User: The target is an aldolase from Acetobacteraceae.

Target sequence: MPTTLQDREQAFEAKFAHDEEVRFLTRARRDKLFAHWAATELRLSEADTNALVKAVIAIPDGPGHEQALLRHVGDRLRGRSAGSEASLAAALGRCMEQAKLLEATADRSGTA

Starting nanobody, numbered sequentially like the target: EVQLVESGGGLVQAGGSLRLSCVASGIELSLLSLAWYRQPPGNERDWVATIFSGSTNYADSVKGRFTVSRDNAKNTLYLQMNSLEPEDTATYYCWDIVLEIWGQGTLVTVSS

Here is the predicted structure of the unmutated complex.
């Protein structure tokens, strides 16, 4: 027979899984936005933009993900002012802010 | 549901101007990361301009002639196209990067 403790553990696991999904989606949205920002700075065609987005999305999750992301995009922007460490960090930060805005809107709608 | 609807296309003589509209519904415009694309007849889709939180970028072929602006009260993004050339003939699309939503497009024909 299920118990109250077992029911509480299942509820905690479901919430934790949901929270991890939301964080993952927000980071994925950030990374997609960052790839598109870089594509506009490079004035890429649609085909080349899609290739850059695919490359960025394929960067493995885990420790070092953000460093790999910044290195990949920074290598493409080498020699441009947009490719400086300061510009890359600022662009990624704006992408994260935008991704969080959409997350906050979804959370508000979902909790109603 | 979130939708993007373009309008304002038509036939215009070279040297003329048009203003395209992209109306968003189901979401506030400020939450979107929008781009204008165009597809010339029989050709691949080309990037035109991106408006992204804190950044507006234009393709070299339209820079100085096209301007993106917005009207928050109407939830509408505009593309002002000046000094139009026959090479600007295309179907123009509005697109959101994060949601991957396309409008249906509006045809612009520039005659010589």
């Amino acid at each position: 027979m299920p118990t109250t403790l077992q029911d509480r553990e299942q509820a905690f696991e479901a919430k934790f899984a949901h929270d991890e999904e939301v964080r993952f989606l927000t980071r994925a949205r950030r990374d997609k936005l960052f790839a598109h920002w870089a594509a506009t700075e490079l004035r890429l065609s649609e085909a080349d933009t899609n290739a850059l987005v695919k490359a960025v999305i394929a960067i493995p999750d885990g420790p070092g993900h953000e460093q790999a992301l910044l290195r990949h995009v920074g290598d493409r922007l080498r020699g441009r002012s947009a490719g400086s460490e300061a510009s890359l960090a600022a662009a990624l930060g704006r992408c994260m802010e935008q991704a969080k805005l959409l997350e906050a809107t979804a959370d508000r709608s979902g909790t109603a | 549901e979130v939708q993007l609807v373009e309008s304002g296309g038509g036939l215009v003589q070279a040297g003329g101007s048009l203003r395209l509209s992209c109306v968003a519904s189901g979401i506030e415009l400020s939450l979107l990361s929008l781009a204008w694309y165009r597809q010339p007849p029989g050709n691949e889709r080309d990037w035109v301009a991106t408006i992204f939180s804190g950044s507006t970028n234009y393709a070299d072929s339209v820079k100085g002639r096209f301007t993106v602006s917005r009207d928050n009260a109407k939830n509408t993004l505009y593309l002002q196209m000046n000094s139009l050339e026959p090479e600007d003939t295309a179907t123009y699309y509005c697109w959101d990067i994060v949601l991957e939503i396309w409008g249906q497009g509006t045809l612009v024909t520039v005659s010589s």

Expert: All structures and effects described here come from prediction rather than measurement, so real binding may differ.

User: What does N57G do in the nanobody's CDR2?

Expert: Asn57 only grazes the target's Thr40 and Glu41. Replacing it is predicted to stabilize the complex greatly, and this variant becomes the parent sequence. Gly57 still brushes Thr40, while the binder's Phe52 leaves the target's Cys95 for His36 and Trp37. Glycine's small size or flexibility probably lets CDR2 settle against that helix.

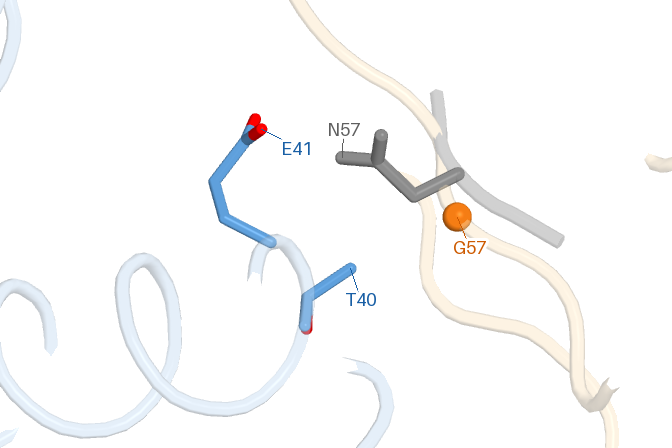
N57G beside the target's Thr40 and Glu41, with the old side chain gray, the new one orange and target residues blue. Only one of the repeated predictions is pictured each time, with dashes for its possible hydrogen bonds; only those that persist from model to model count as bonds in the text.

User: What about S53G together with G57N?

Expert: In CDR2, Ser53 lightly touches the target's Arg94, and Gly57 its Thr40. The pair underperforms badly in silico, with no reliable binding arrangement. Restoring asparagine presumably undoes the earlier gain, and the share due to Gly53 cannot be separated.

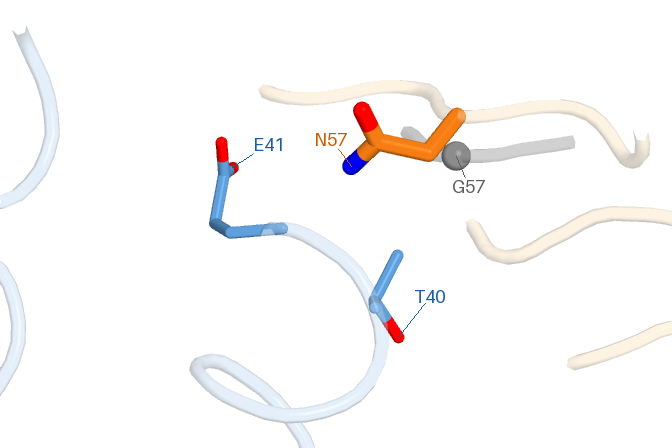
G57N near the target's Thr40 and Glu41.

User: And G57L?

Expert: Gly57 has just that faint contact with the target's Thr40. Leucine is predicted to destabilize the complex severely, and the model cannot place the nanobody with confidence. The site may have too little room, or need a backbone shape that glycine adopts more easily.

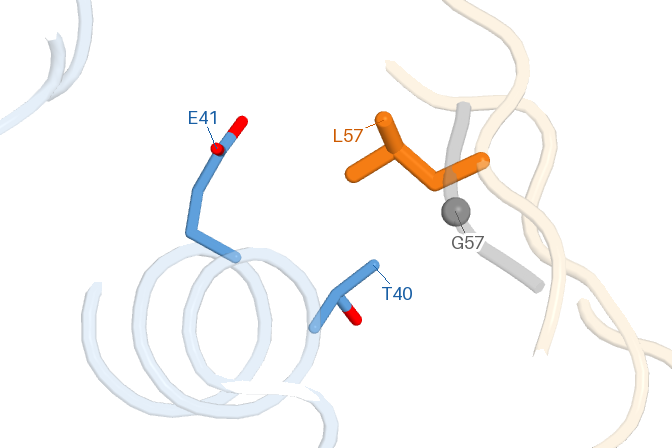
G57L with the target's Thr40 and Glu41.

User: How does S33T in CDR1 fare?

Expert: The binder's Ser33 skims the target's Leu33 and Gln98. The variant falls far below the parent sequence in silico and has no dependable docking position. Threonine's extra methyl might crowd the site, though such light contacts do not explain so large an effect.

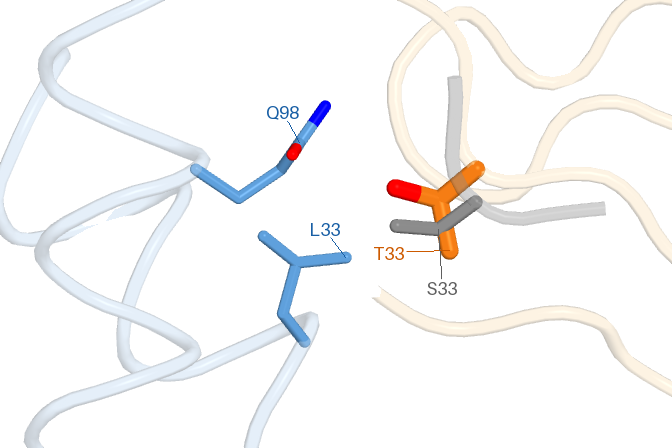
S33T next to the target's Leu33 and Gln98.

User: What happens with I97Y in CDR3?

Expert: Ile97 rests against the target's Lys32, Leu33 and His36. Strong destabilization is predicted, and no clear binding mode emerges. An aromatic ring is plausibly the wrong shape for this patch of helix.

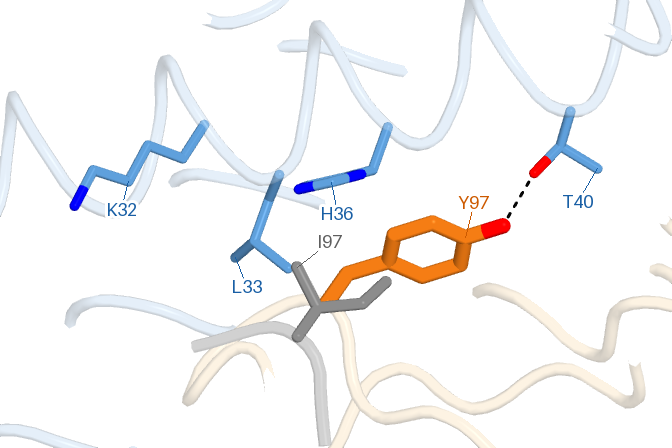
I97Y among the target's Lys32, Leu33, His36 and Thr40.

User: And I97L at the same position?

Expert: This replaces the same isoleucine lying on the target's Lys32, Leu33 and His36. It also underperforms by a wide margin in silico, leaving the placement uncertain. Leucine matches isoleucine in size and hydrophobicity, so branching close to the backbone, which leucine and tyrosine both lack, may be what matters.

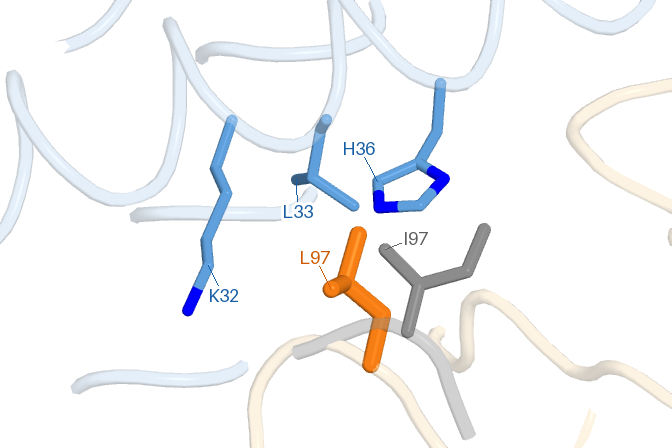
I97L against the target's Lys32, Leu33 and His36.

User: What does E100D change?

Expert: Glu100, in CDR3, forms a salt bridge with the target's Lys32. The substitution is predicted to destabilize the complex. Asp100 hardly reaches the lysine, and although the binder's Ile97 gains a backbone hydrogen bond to it, Phe52 loses the target's His36. Aspartate keeps the charge but seems too short for the bridge.

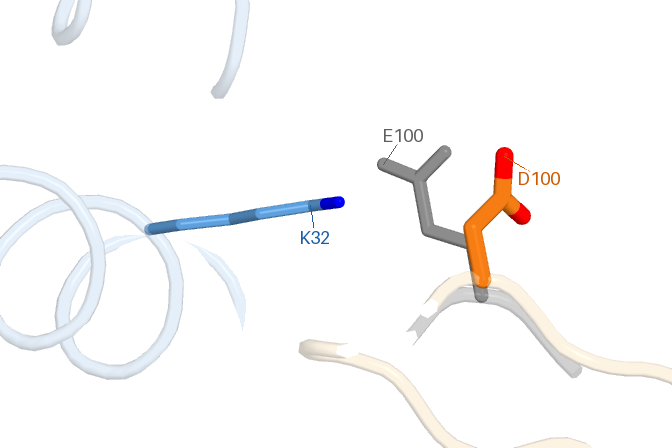
E100D facing the target's Lys32.

User: How about F52R with S53Y?

Expert: In CDR2, Phe52 lies against the target's His36 and Trp37, and Ser53 grazes its Arg94. In silico, this variant underperforms drastically, with no trustworthy arrangement. Arginine may bring charge into a largely nonpolar site, or tyrosine may be too bulky, but neither is tested alone here.

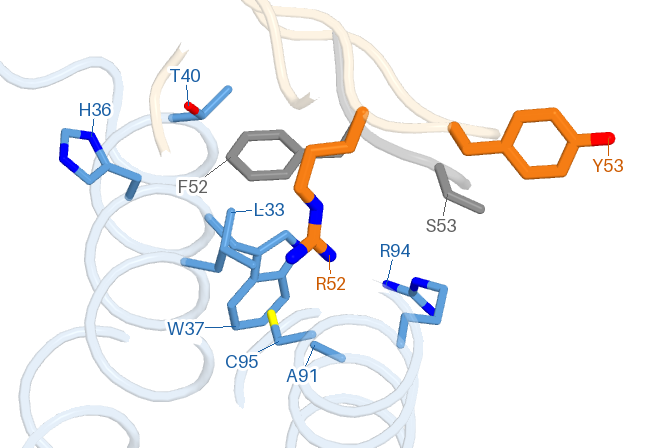
F52R and S53Y, laid onto the parent sequence's pose, with the target's Leu33, His36, Trp37, Thr40, Ala91, Arg94 and Cys95.

User: What is the effect of V98Q in CDR3?

Expert: The binder's Val98 contacts the target's Arg29, Leu33 and Leu102. Predicted stability is essentially unchanged, and valine stays. The new glutamine keeps both leucine contacts but loses Arg29. Meanwhile, the binder's Phe52 gains the target's Leu33, and Ile97 loses its Lys32. These small shifts appear to cancel out.

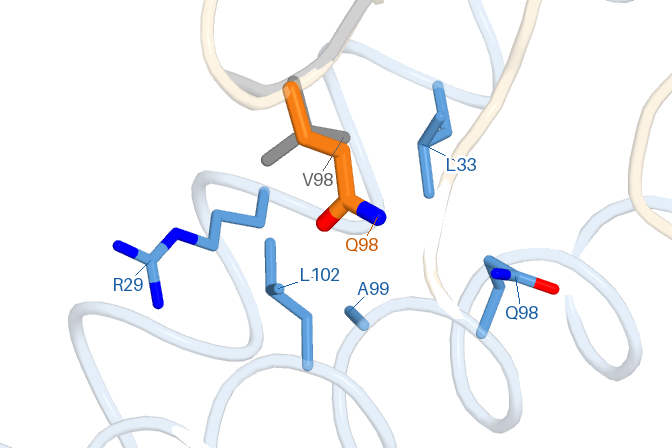
V98Q amid the target's Arg29, Leu33, Gln98, Ala99 and Leu102.

User: What about F52Y?

Expert: Phe52 presses its ring against the target's His36 and Trp37. Tyrosine is predicted to destabilize the complex sharply, and the docking becomes unreliable. The only addition is a hydroxyl, which suggests a site too tight or too nonpolar to accept it.

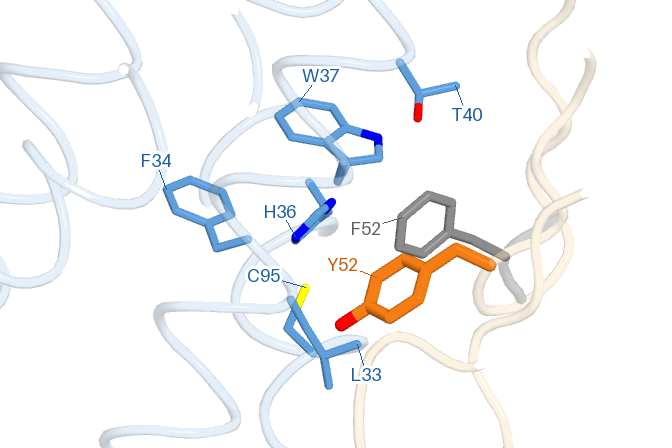
F52Y, laid onto the parent sequence's pose, with the target's Leu33, Phe34, His36, Trp37, Thr40 and Cys95.

User: How do L31A and L99F do together?

Expert: Leu31, in CDR1, touches the target's Leu101 and Thr105 and makes a backbone hydrogen bond to its Gln98. Leu99, in CDR3, just brushes the target's Arg29. The pair outperforms the parent sequence in silico, and both substitutions are carried forward.

Ala31 keeps the hydrogen bond and Thr105 but trades Leu101 for Leu102, which Phe99 also contacts. The binder's Ile27 now reaches Thr105, and Val98 gains a backbone hydrogen bond to the target's Lys32. A smaller residue beside a larger one may fit better around Leu102, though neither can be credited alone.

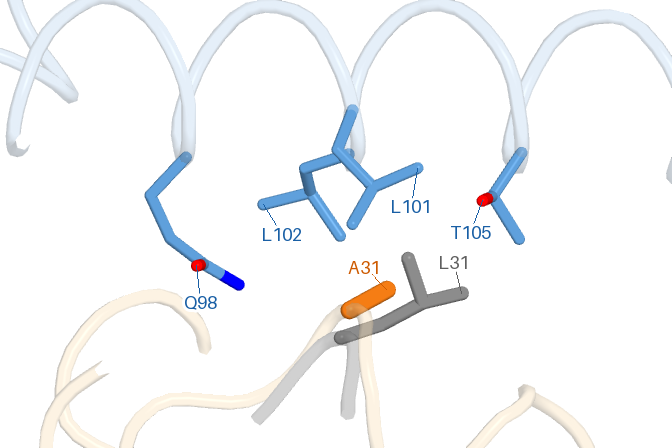
L31A alongside the target's Gln98, Leu101, Leu102 and Thr105.

User: On that background, what do G57N and I97Y do?

Expert: Gly57 skims the target's Thr40, while Ile97 sits on its Lys32, Leu33 and His36. A large predicted destabilization follows, without a credible binding position. Asn57 and Tyr97 have each compared poorly before, so both probably contribute.

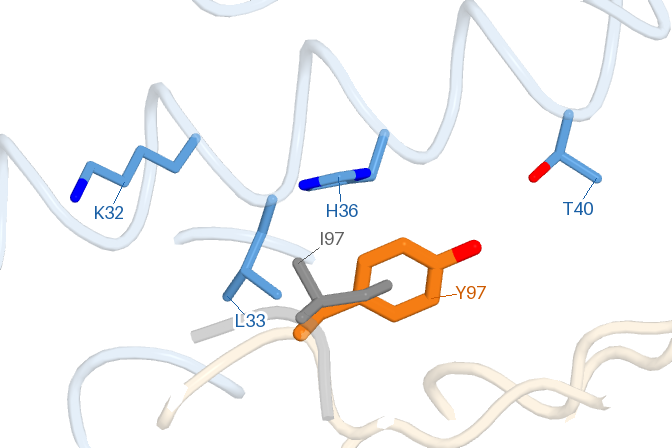
I97Y beside the target's Lys32, Leu33, His36 and Thr40.

User: And F52L?

Expert: At this point Phe52 contacts the target's His36, Trp37 and Thr40. Leucine is predicted to stabilize the complex and joins the parent sequence. Leu52 nestles against Leu33, His36 and Trp37, and the binder's Thr50 takes over Thr40. Ser53 now packs against the target's Arg94 and makes a backbone hydrogen bond with it, although Ile97 loses Leu33. A smaller, still nonpolar side chain probably lets CDR2 sit closer, consistent with the poor result for tyrosine.

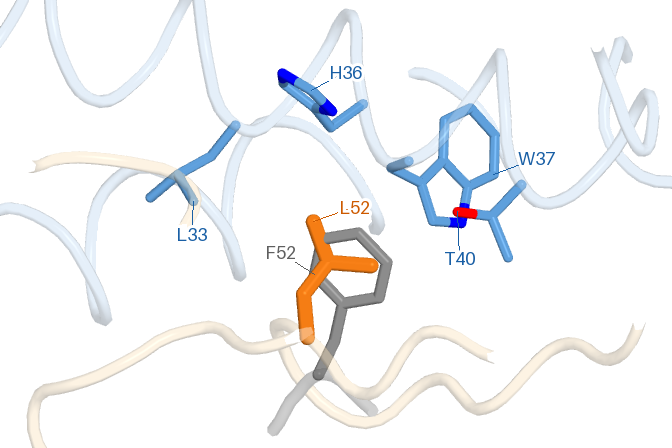
F52L against the target's Leu33, His36, Trp37 and Thr40.

User: What does E28D do in CDR1?

Expert: Glu28 makes a salt bridge with the target's Arg108. The variant performs about as well as the parent sequence in silico and is not adopted. Asp28 has no persistent target contact, and the binder's Ala31 loses the target's Thr105. This bridge apparently contributes less than the one from Glu100.

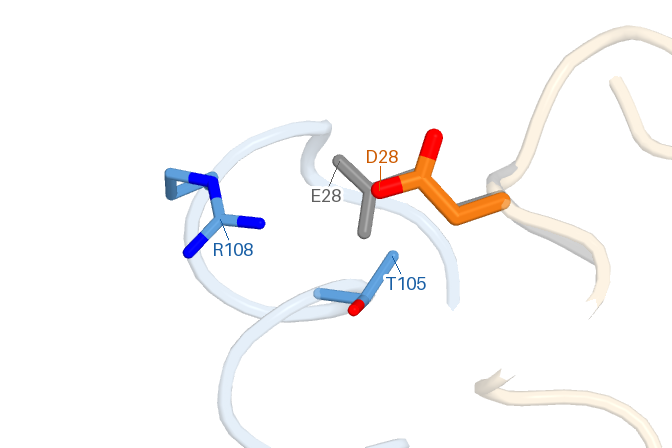
E28D near the target's Thr105 and Arg108.

User: What about G57H?

Expert: Gly57 still only grazes the target's Thr40. Histidine underperforms heavily in silico. It does pack against Thr40, but the binder's Tyr37, Trp47 and Ser53 lose contact with the target's Glu46, Arg43 and Cys95, respectively. As with asparagine and leucine, a side chain here seems to disturb how the nanobody sits.

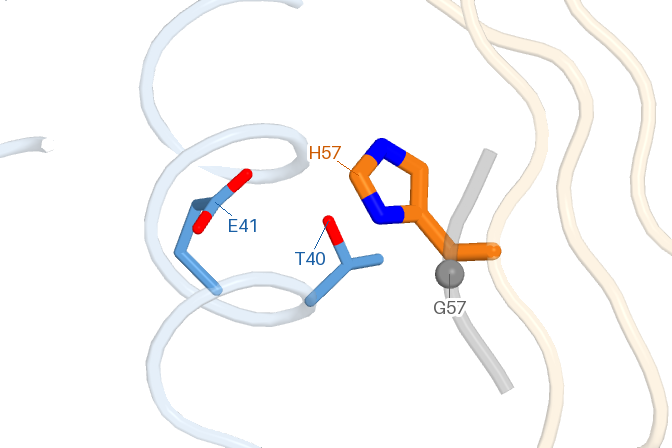
G57H next to the target's Thr40 and Glu41.

User: How does L32S in CDR1 fare?

Expert: The binder's Leu32 makes only slight contact with the target's Gln98. Serine is predicted to destabilize the complex substantially. That slight contact remains, but the binder's Glu28 loses its bridge to Arg108, and Ala31 comes off the target's Leu102 and Thr105. Leucine may therefore support the shape of CDR1.

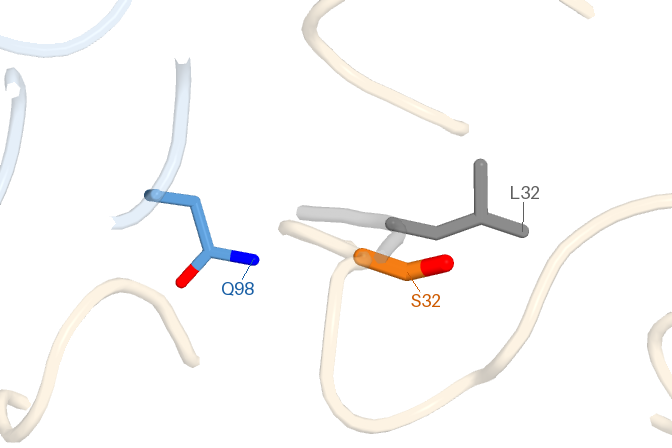
L32S by the target's Gln98.

User: And L32Q?

Expert: The same leucine, skimming the target's Gln98, is replaced. This variant underperforms in silico too, though less severely. The binder's Gln32 still grazes Gln98, and Ile27 and Ala31 gain the target's Leu102 and Leu101, respectively. However, the Glu28 bridge is lost, as are the contacts of Ala31 with Thr105 and Thr50 with Thr40. Glutamine perhaps replaces some of leucine's bulk without its hydrophobic support.

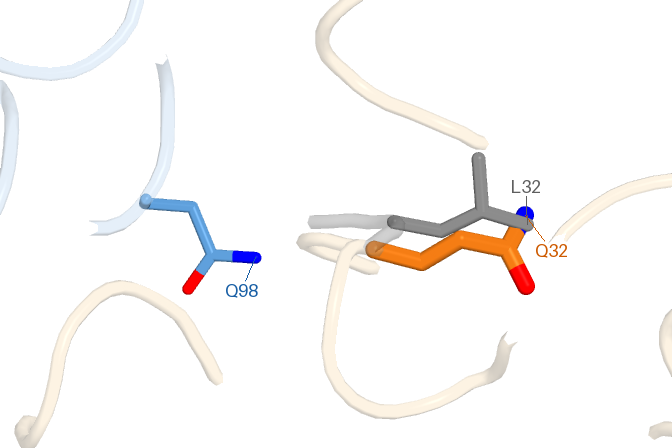
L32Q by the target's Gln98.

User: Which design is best overall?

Expert: The one carrying L31A, F52L, N57G and L99F, which far outperforms the start in silico and has a confidently predicted interface.

Its sequence: EVQLVESGGGLVQAGGSLRLSCVASGIELSALSLAWYRQPPGNERDWVATILSGSTGYADSVKGRFTVSRDNAKNTLYLQMNSLEPEDTATYYCWDIVFEIWGQGTLVTVSS

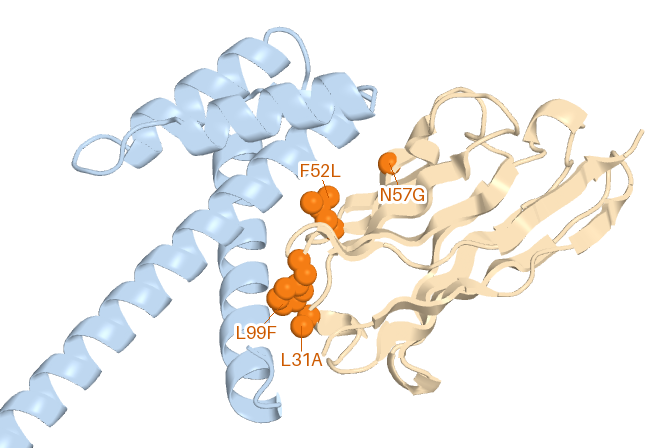
The whole final complex, with the target pale blue, the binder pale orange and side chains that differ from the start as orange spheres.

User: What does this target want from a binder?

Expert: The predictions favor closely fitted nonpolar side chains along the target's helices: leucine at binder position 52 against Leu33, His36 and Trp37, and isoleucine at 97 beside Trp95, both on His36. They also favor Ala31 and Phe99 as a pair around the target's Leu102, glycine at 57, serine at 33, and leucine at 32, probably as loop support.

Among charged contacts, they favor binder Glu100, long enough to reach the target's Lys32. The framework's Arg45 and Asp60 pair with the target's Glu46 and Arg43, and Trp47 covers Thr40 and Arg43, though these binder positions are untested. Binder positions 28 and 98 tolerate the substitutions tried.

The predictions argue against adding a side chain at 57, tyrosine at 52, leucine or tyrosine at 97, threonine at 33, polar residues at 32 and a shorter acid at 100.